# Side-chain swaps in a nanobody against a bacterial rhodanese-related sulfurtransferase

Target, possibly a single domain of the protein: MELNTLAWLQTWYSSRCDGTWEHSHGVKIDALDNSGWLVTVDVDDSLHSRTLSEERDDQDWINCKVVDNQFVGAGGPGNLVEVLSIFRSWLTES

Starting nanobody, numbered sequentially along the chain: EVQLVESGGGLVQPGGSLRLSCAASGGTFRRMKIGWFRQAPGKEREFVAAILVAVDKTAYADSVKGRFTISADNSKNTAYLQMNSLKPEDTAVYYCAKEKGNLWGDWGQGTLVTVSS

Modelled complex:
Amino acid sequence: MELNTLAWLQTWYSSRCDGTWEHSHGVKIDALDNSGWLVTVDVDDSLHSRTLSEERDDQDWINCKVVDNQFVGAGGPGNLVEVLSIFRSWLTES
Amino acid sequence: EVQLVESGGGLVQPGGSLRLSCAASGGTFRRMKIGWFRQAPGKEREFVAAILVAVDKTAYADSVKGRFTISADNSKNTAYLQMNSLKPEDTAVYYCAKEKGNLWGDWGQGTLVTVSS
């Protein structure tokens, strides 16, 4: 039985907190000015630079990348869970 | 309140290049979608290019694809329009704007680009 994406994110963050790591690493979930979601997660050097972009509809799209030790994912108003699932996937397969 | 200021316009020969700048103040640049538009005398304002800053997602009008490149620099709160292989029909006042709620606003004052031999 897998954790839902939000529960997984909480567990992952909690497991990384050691009194030091969390002072320089954060998770942000924002709304974009033009509608949609922006997810930014500070990650370690272990994640490779990569991109994924899919546009299915004006309100159904994602755009994700890893750059400069940061995951940055954006998506349409209904794509927050998808963006977080992409982060989960990229983090757990590496 | 978001304010956008264009710069970099000028006179250039056909085939030449220019880079326009759109400097933003106010708001959070990383959350913005910035667009470039242009208006030639006697014509309606038309879309040129747009960028979703946080992830560098771009879109272009068909008339400029392959010749113009939009980019953004978060450290300078500035979006750029690199215009190459300029043609006389690119002559226009160029405006930048920010999209919010599917509407373009916070328009700059514009910068004139003239392509003429």

All structures and binding changes here are a computer model's predictions, not measurements.

## R31→N/L52→F

Swapping R31→N in CDR1 and L52→F in CDR2 was predicted to impair binding severely relative to the starting design, the first reference. The nanobody's R31 had formed a salt bridge and a backbone hydrogen bond with target D33, and had also bonded to the backbone of target A31. Its L52 had rested against target L32 and W61. The variant had no reliable docked structure, so either the lost charge or the added bulk could have been responsible.

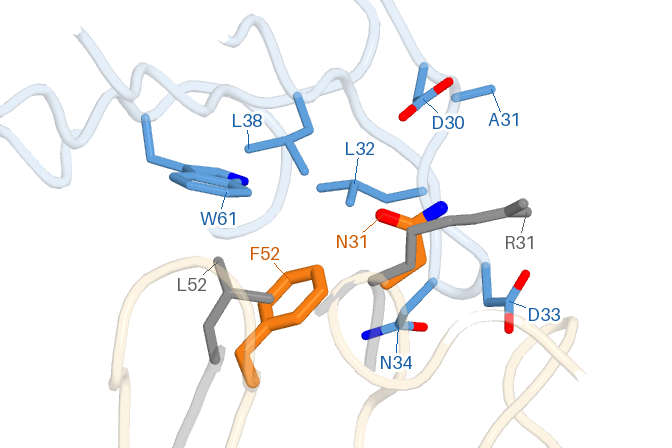
R31→N/L52→F near target A31, L32, D33 and W61, with old side chains in gray, new ones in orange and target residues in blue. Only one of the repeated predictions is pictured each time, with dashes for its possible hydrogen bonds; the text goes by what most predictions agree on, which may be fewer bonds.

## T28→I/R31→Y/A54→G/K57→R

This combination was computed to be strongly unfavorable. In the reference, T28 only grazed the target, but R31 paired with target D33, A54 sat against target L38, and K57 paired with target E55. Tyrosine removed a positive charge and glycine removed a packing methyl group. With no dependable pose for the variant, the individual effects could not be separated.

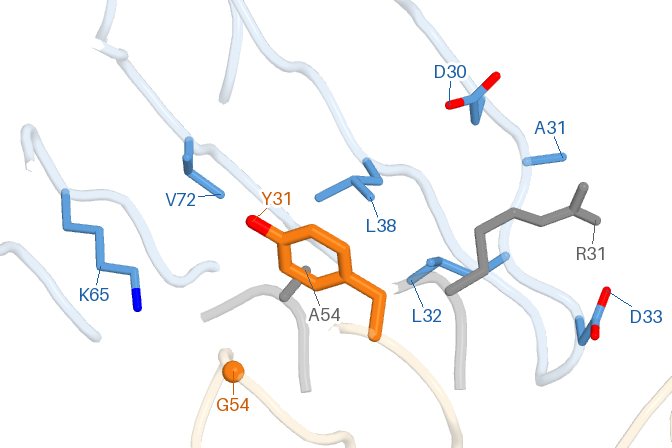
R31→Y and A54→G beside target A31, D33 and L38.

## M32→R

On its own, M32→R in CDR1 was predicted to impair binding sharply, and the model could not place the variant with confidence. The methionine had made only glancing contact with target D33, so the contacts do not explain the result. Perhaps it supported the loop's shape in a way a charged arginine could not.

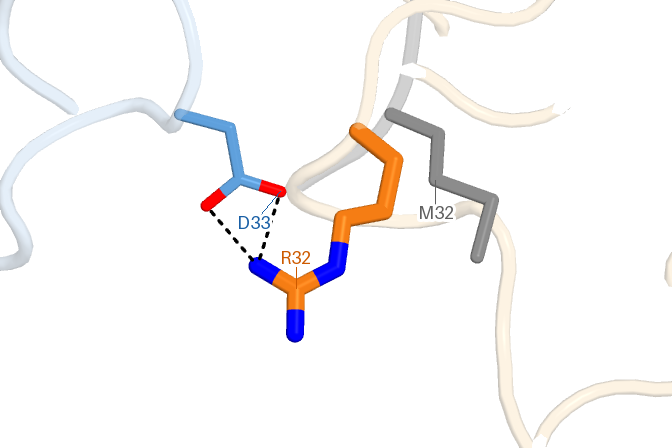
M32→R next to target D33.

## R31→Y/E99→Y

Tyrosines at nanobody positions 31 and 99 were computed to be highly unfavorable. E99 in CDR3 had lain against target N34, while R31 had supplied a charge to complement target D33. No trustworthy complex emerged. Every variant lacking R31 had now fared badly, though always with other swaps present.

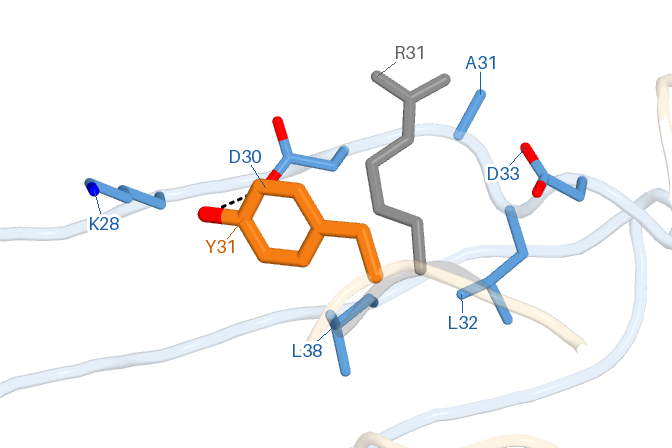
R31→Y among target D30, A31, L32 and D33.

## R30→M/E99→K

R30→M/E99→K was predicted to improve binding and became the reference. In CDR1, R30 had brushed target L38 and T40, and methionine brushed L32 and L38 instead. In CDR3, K99 lay against target N34 just as glutamate had. Elsewhere, the nanobody's R31 gained contact with target D30, and its K57 with target N63.

Methionine plausibly suited the leucines better than a charged group did, and lysine may have suited the neighborhood of target D33 better than another acid. Neither swap was tested alone.

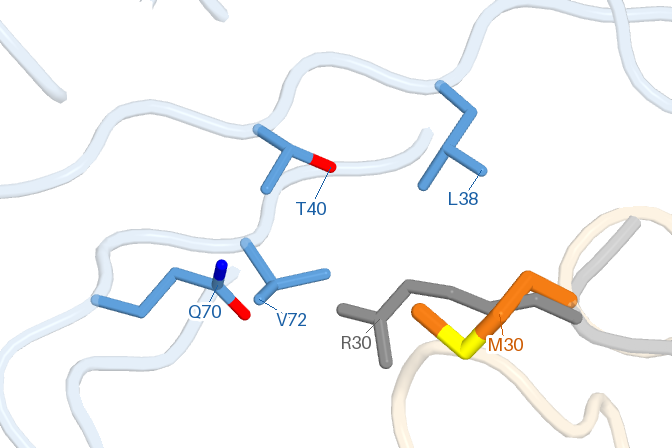
R30→M near target L38, T40 and V72.

## K98→R

Predicted binding was essentially unchanged by K98→R in CDR3. Both side chains formed a salt bridge with target D33, suggesting that either positive group could do the job. The reference kept its lysine.

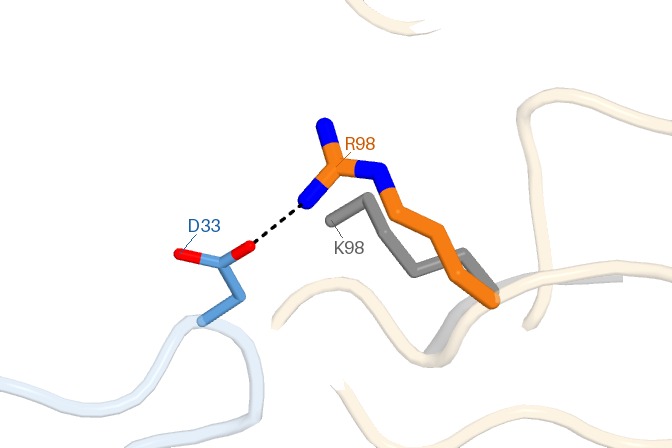
K98→R beside target D33.

## R31→M

The single swap R31→M was computed to be deeply unfavorable. Arginine had lain along target D30, hydrogen-bonded to the backbone of A31, and engaged D33 through both backbone and side chain. Methionine is also long and flexible, but lacks the charge and the side-chain hydrogen-bond donors, and it gave no convincing pose. Length alone seemed insufficient between these target aspartates.

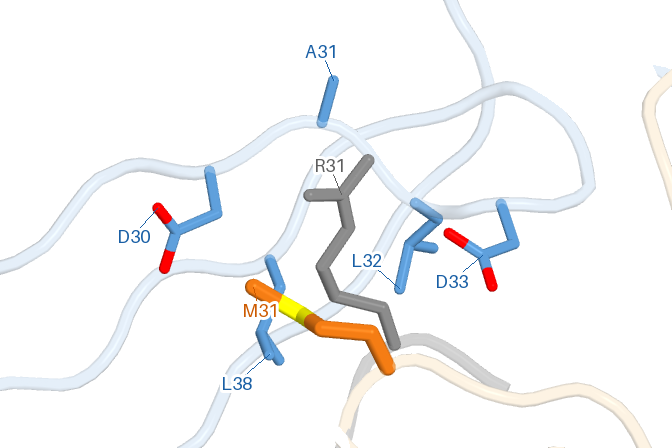
R31→M near target D30, A31 and D33.

## A54→V

A54→V in CDR2 was predicted to impair binding drastically. Alanine had fitted against target L38, whereas valine left the model without a settled complex. A larger hydrophobic residue might seem a natural partner for leucine, but the branched side chain probably needed more room than this spot offered.

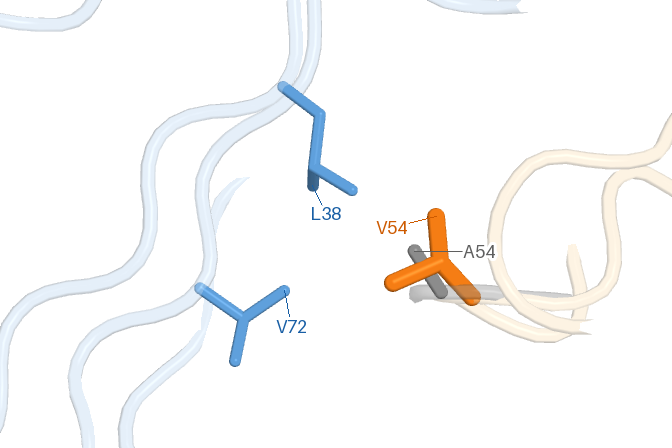
A54→V beside target L38 and V72.

## M30→E/D56→E/K100→T/G101→Y

Together, these swaps were computed to be unfavorable, and the reference stood. The nanobody's E30 pressed against target L38, and E56 preserved the salt bridge to target K65. In CDR3, T100 stayed at the margin, while Y101 kept the backbone hydrogen bond with target D33 and added contact with S35.

The contacts therefore showed no obvious loss. Placing a carboxylate against a leucine, on an already acidic face, may have cost more than the extra packing returned.

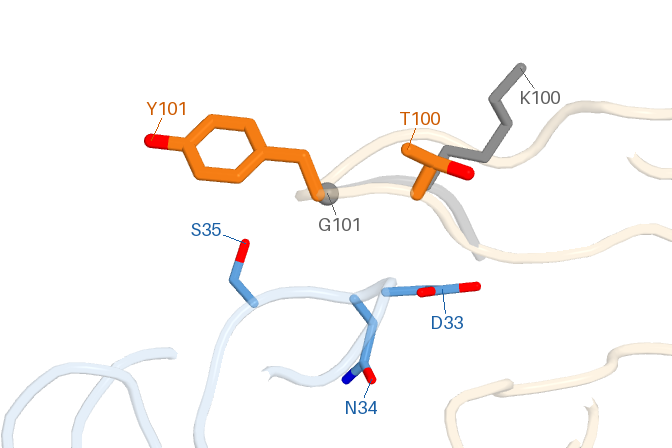
G101→Y and K100→T near target D33, N34 and S35.

## K57→R

Alone, K57→R in CDR2 was predicted to improve binding, and it was carried forward. Lysine had paired with target E55 and touched N63. Arginine kept the salt bridge and reached target W61, where its flat, charged guanidinium group was a plausible partner for the aromatic ring.

Elsewhere, R31 gained packing on target L32 and V55 on target A74, while the nanobody's K33 loosened from target N34 and G101 lost its backbone bond to target D33. The benefit also suggested that K57→R had not been the problem in the earlier combination containing it.

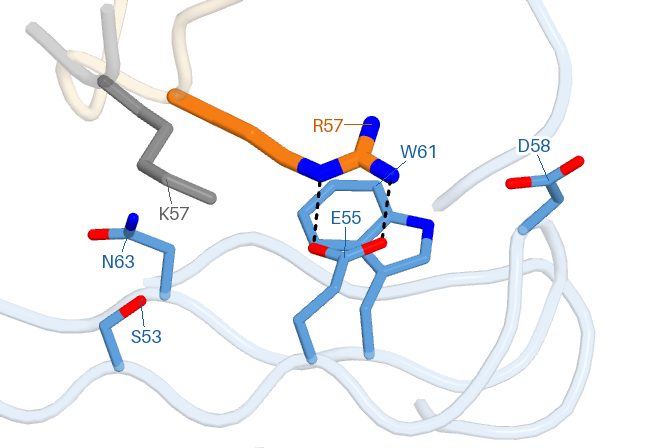
K57→R among target E55, W61 and N63.

## M30→Y/L52→W/A54→M/K98→H

This set was computed to be severely unfavorable and produced no credible binding geometry. It enlarged L52, which had met target L32 and W61, and A54, which had met L38. It also put a ring at the peripheral position 30 and replaced K98, a partner of target D33, with a mostly neutral histidine. Crowding was a reasonable suspect given the valine result at 54, but no swap was isolated.

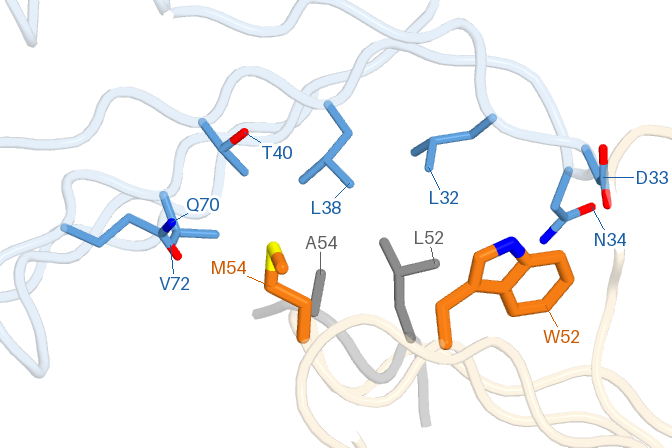
A54→M and L52→W near target L32, L38 and V72.

## K33→T/L52→V/K100→S/N102→G

The model predicted that these swaps would improve binding, and all four entered the reference. The nanobody's T33 only skimmed target N34, as lysine had, and V52 retained leucine's contacts with target L32 and W61.

The clearest changes were in CDR3. S100 hydrogen-bonded to the backbone of target D33, where K100 had merely grazed N34. G102 bonded through its backbone to target N34, whereas N102 had made no lasting contact. R57 also packed against target E55, while R31 lost its packing on target L32. Smaller residues may have let CDR3 settle against the target loop, though the credit belonged to the set.

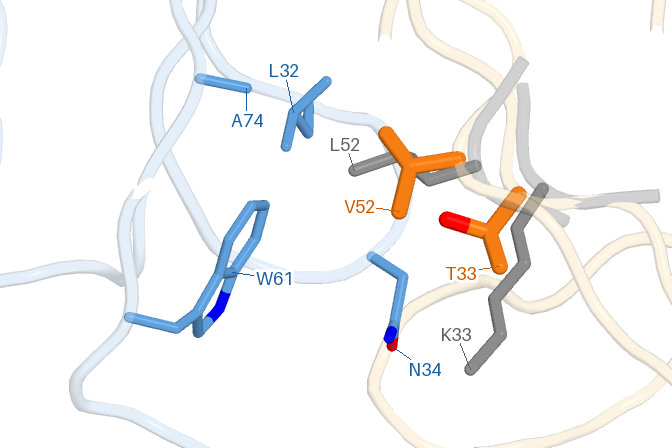
L52→V and K33→T beside target L32, N34 and W61.

## V52→L/R57→G/S100→R/G105→A

These swaps were computed to be very unfavorable. Glycine at nanobody position 57 gave up the salt bridge to target E55 and the packing on W61, leaving only a faint touch on N63. R100 lost serine's hydrogen bond to the backbone of target D33, and V55 slipped off target A74. L52 made the same contacts as valine, and position 105 stayed clear of the target. The losses at 57 and 100 were the likeliest causes.

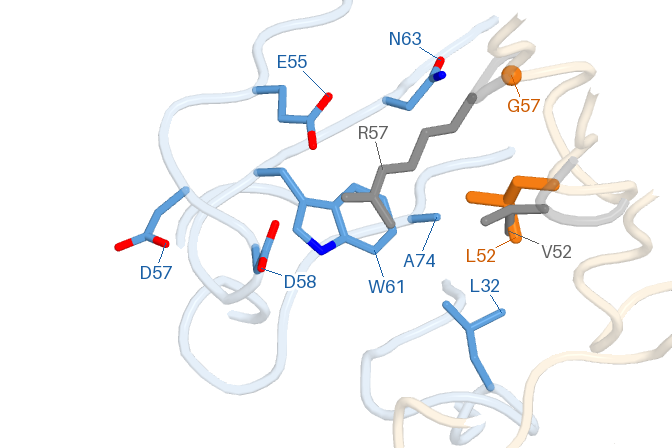
R57→G and V52→L near target L32, E55, W61 and N63.

## M30→E/R57→P/K99→Q/G102→L

A steep impairment of binding was predicted for this variant, whose placement on the target was uncertain. Proline removed R57's grip on target E55, W61 and N63 and constrained the backbone. Leucine replaced the flexible G102 that had bonded to target N34, and glutamine neutralized K99 beside that same residue. With E30 added, the nanobody also became more negative, probably a poor match for this acidic surface.

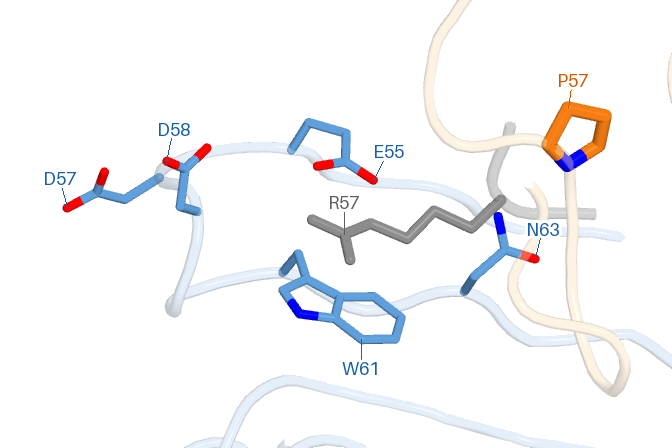
R57→P near target E55, W61 and N63, with the variant overlaid on the reference pose.

## S100→D

S100→D was computed to be roughly neutral and was not adopted. Serine's hydrogen bond to the backbone of target D33 gave way to a carboxylate close to that residue's own negative charge. R31 lost its salt bridge to D33, while K98 gained packing against it. The contacts looked poorer than the outcome, suggesting that neither lost interaction was indispensable by itself.

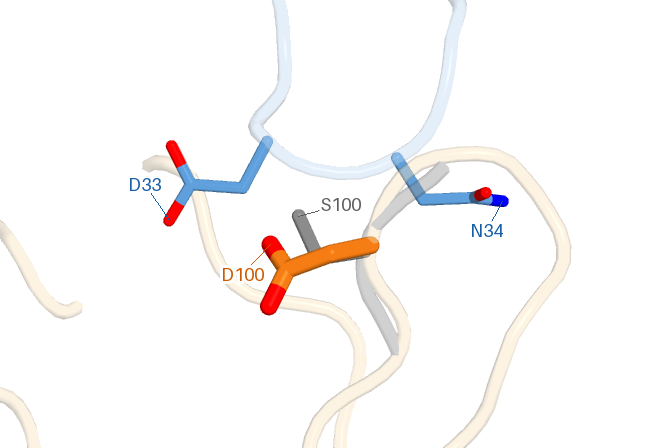
S100→D beside target D33 and N34.

## T33→I/V52→I/V55→P/S100→A

This group was predicted to impair binding heavily, with no well-defined complex. In the reference, V55 had nestled against target N63, V72 and A74, and proline may have distorted that part of CDR2. Isoleucine added bulk at 52, facing target L32 and W61, and at the lightly engaged position 33. Alanine removed the hydroxyl of S100. The damage could not be assigned to one swap.

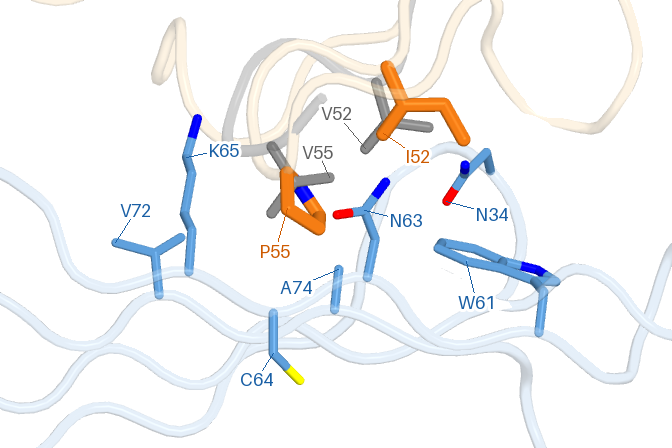
V55→P and V52→I near target W61, N63, V72 and A74.

## T28→D/M32→Q/S100→F/G101→F

The computed effect of these swaps was unfavorable, so the reference was retained. The nanobody's D28 brought a negative charge close to target D30, while Q32, like methionine, hardly engaged target D33. F100 traded serine's hydrogen bond for packing on D33, which K98 now packed against too. F101 bonded through its backbone to target N34, replacing the bond to D33 that G101 had regained. Charge repulsion and greasy rings against a polar loop were both plausible costs.

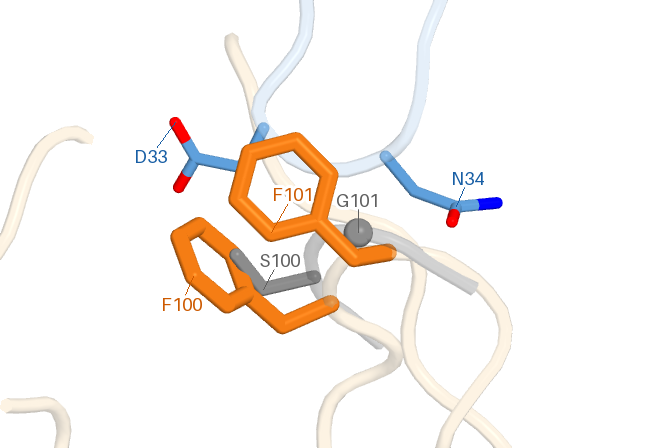
S100→F and G101→F beside target D33 and N34.

## R31→N

R31→N, this time alone, was predicted to impair binding greatly. Asparagine kept the backbone hydrogen bond with target D33 and formed a hydrogen bond to D30, and the nanobody's M30 gained contact with target V72. However, arginine's packing along D30 and its salt bridge to D33 were gone. Since S100→D had lost that bridge at little cost, arginine's value probably lay more broadly in its reach and positive charge near these aspartates.

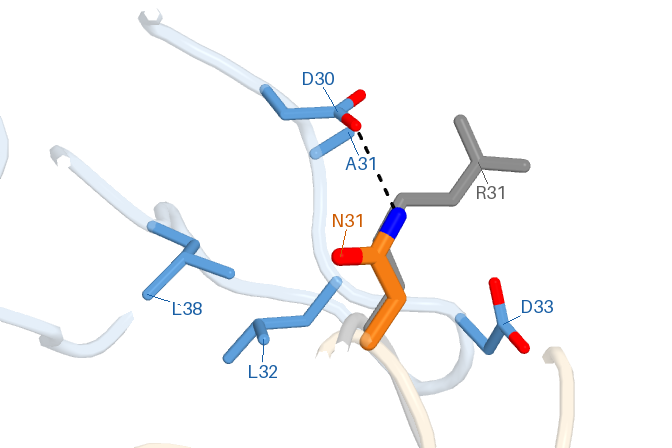
R31→N among target D30, A31 and D33.

## The resulting nanobody

The best design carried R30→M/K33→T/L52→V/K57→R/E99→K/K100→S/N102→G. It had a confidently modelled interface and was predicted to bind far better than the starting nanobody.

Its sequence: EVQLVESGGGLVQPGGSLRLSCAASGGTFMRMTIGWFRQAPGKEREFVAAIVVAVDRTAYADSVKGRFTISADNSKNTAYLQMNSLKPEDTAVYYCAKKSGGLWGDWGQGTLVTVSS

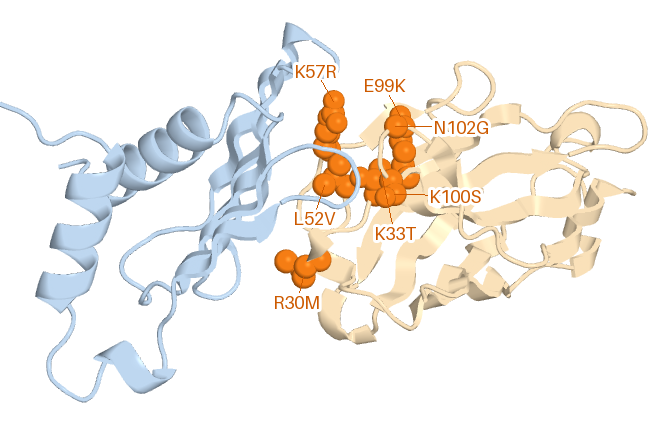
The final complex, with the target in pale blue, the nanobody in pale orange and side chains that differ from the start as orange spheres.

## What this target wants from a binder

The predictions favored positive side chains around target D30 and D33. Nanobody position 31 needed arginine, with neither methionine nor asparagine able to stand in, while 98 accepted lysine or arginine. CDR3 did best with K99 against target N34, followed by the small S100, G101 and G102 hydrogen-bonding to the D33–N34 loop.

In CDR2, the predictions favored compact hydrophobic residues: valine or leucine at 52 against target L32 and W61, alanine at 54 against L38, and valine at 55 against N63, V72 and A74. Matched charges lay beside them, with the nanobody's D56 pairing with target K65, and its R57 pairing with target E55 while resting on W61.

The clearest things to avoid were replacing R31, enlarging A54 and putting arginine at the seemingly peripheral M32. Aromatics at 52, 100 or 101, prolines in CDR2, glycine at 57 and acids at 28 or 30 also appeared in variants with poorer predicted binding, but only alongside other swaps, so those warnings are less certain.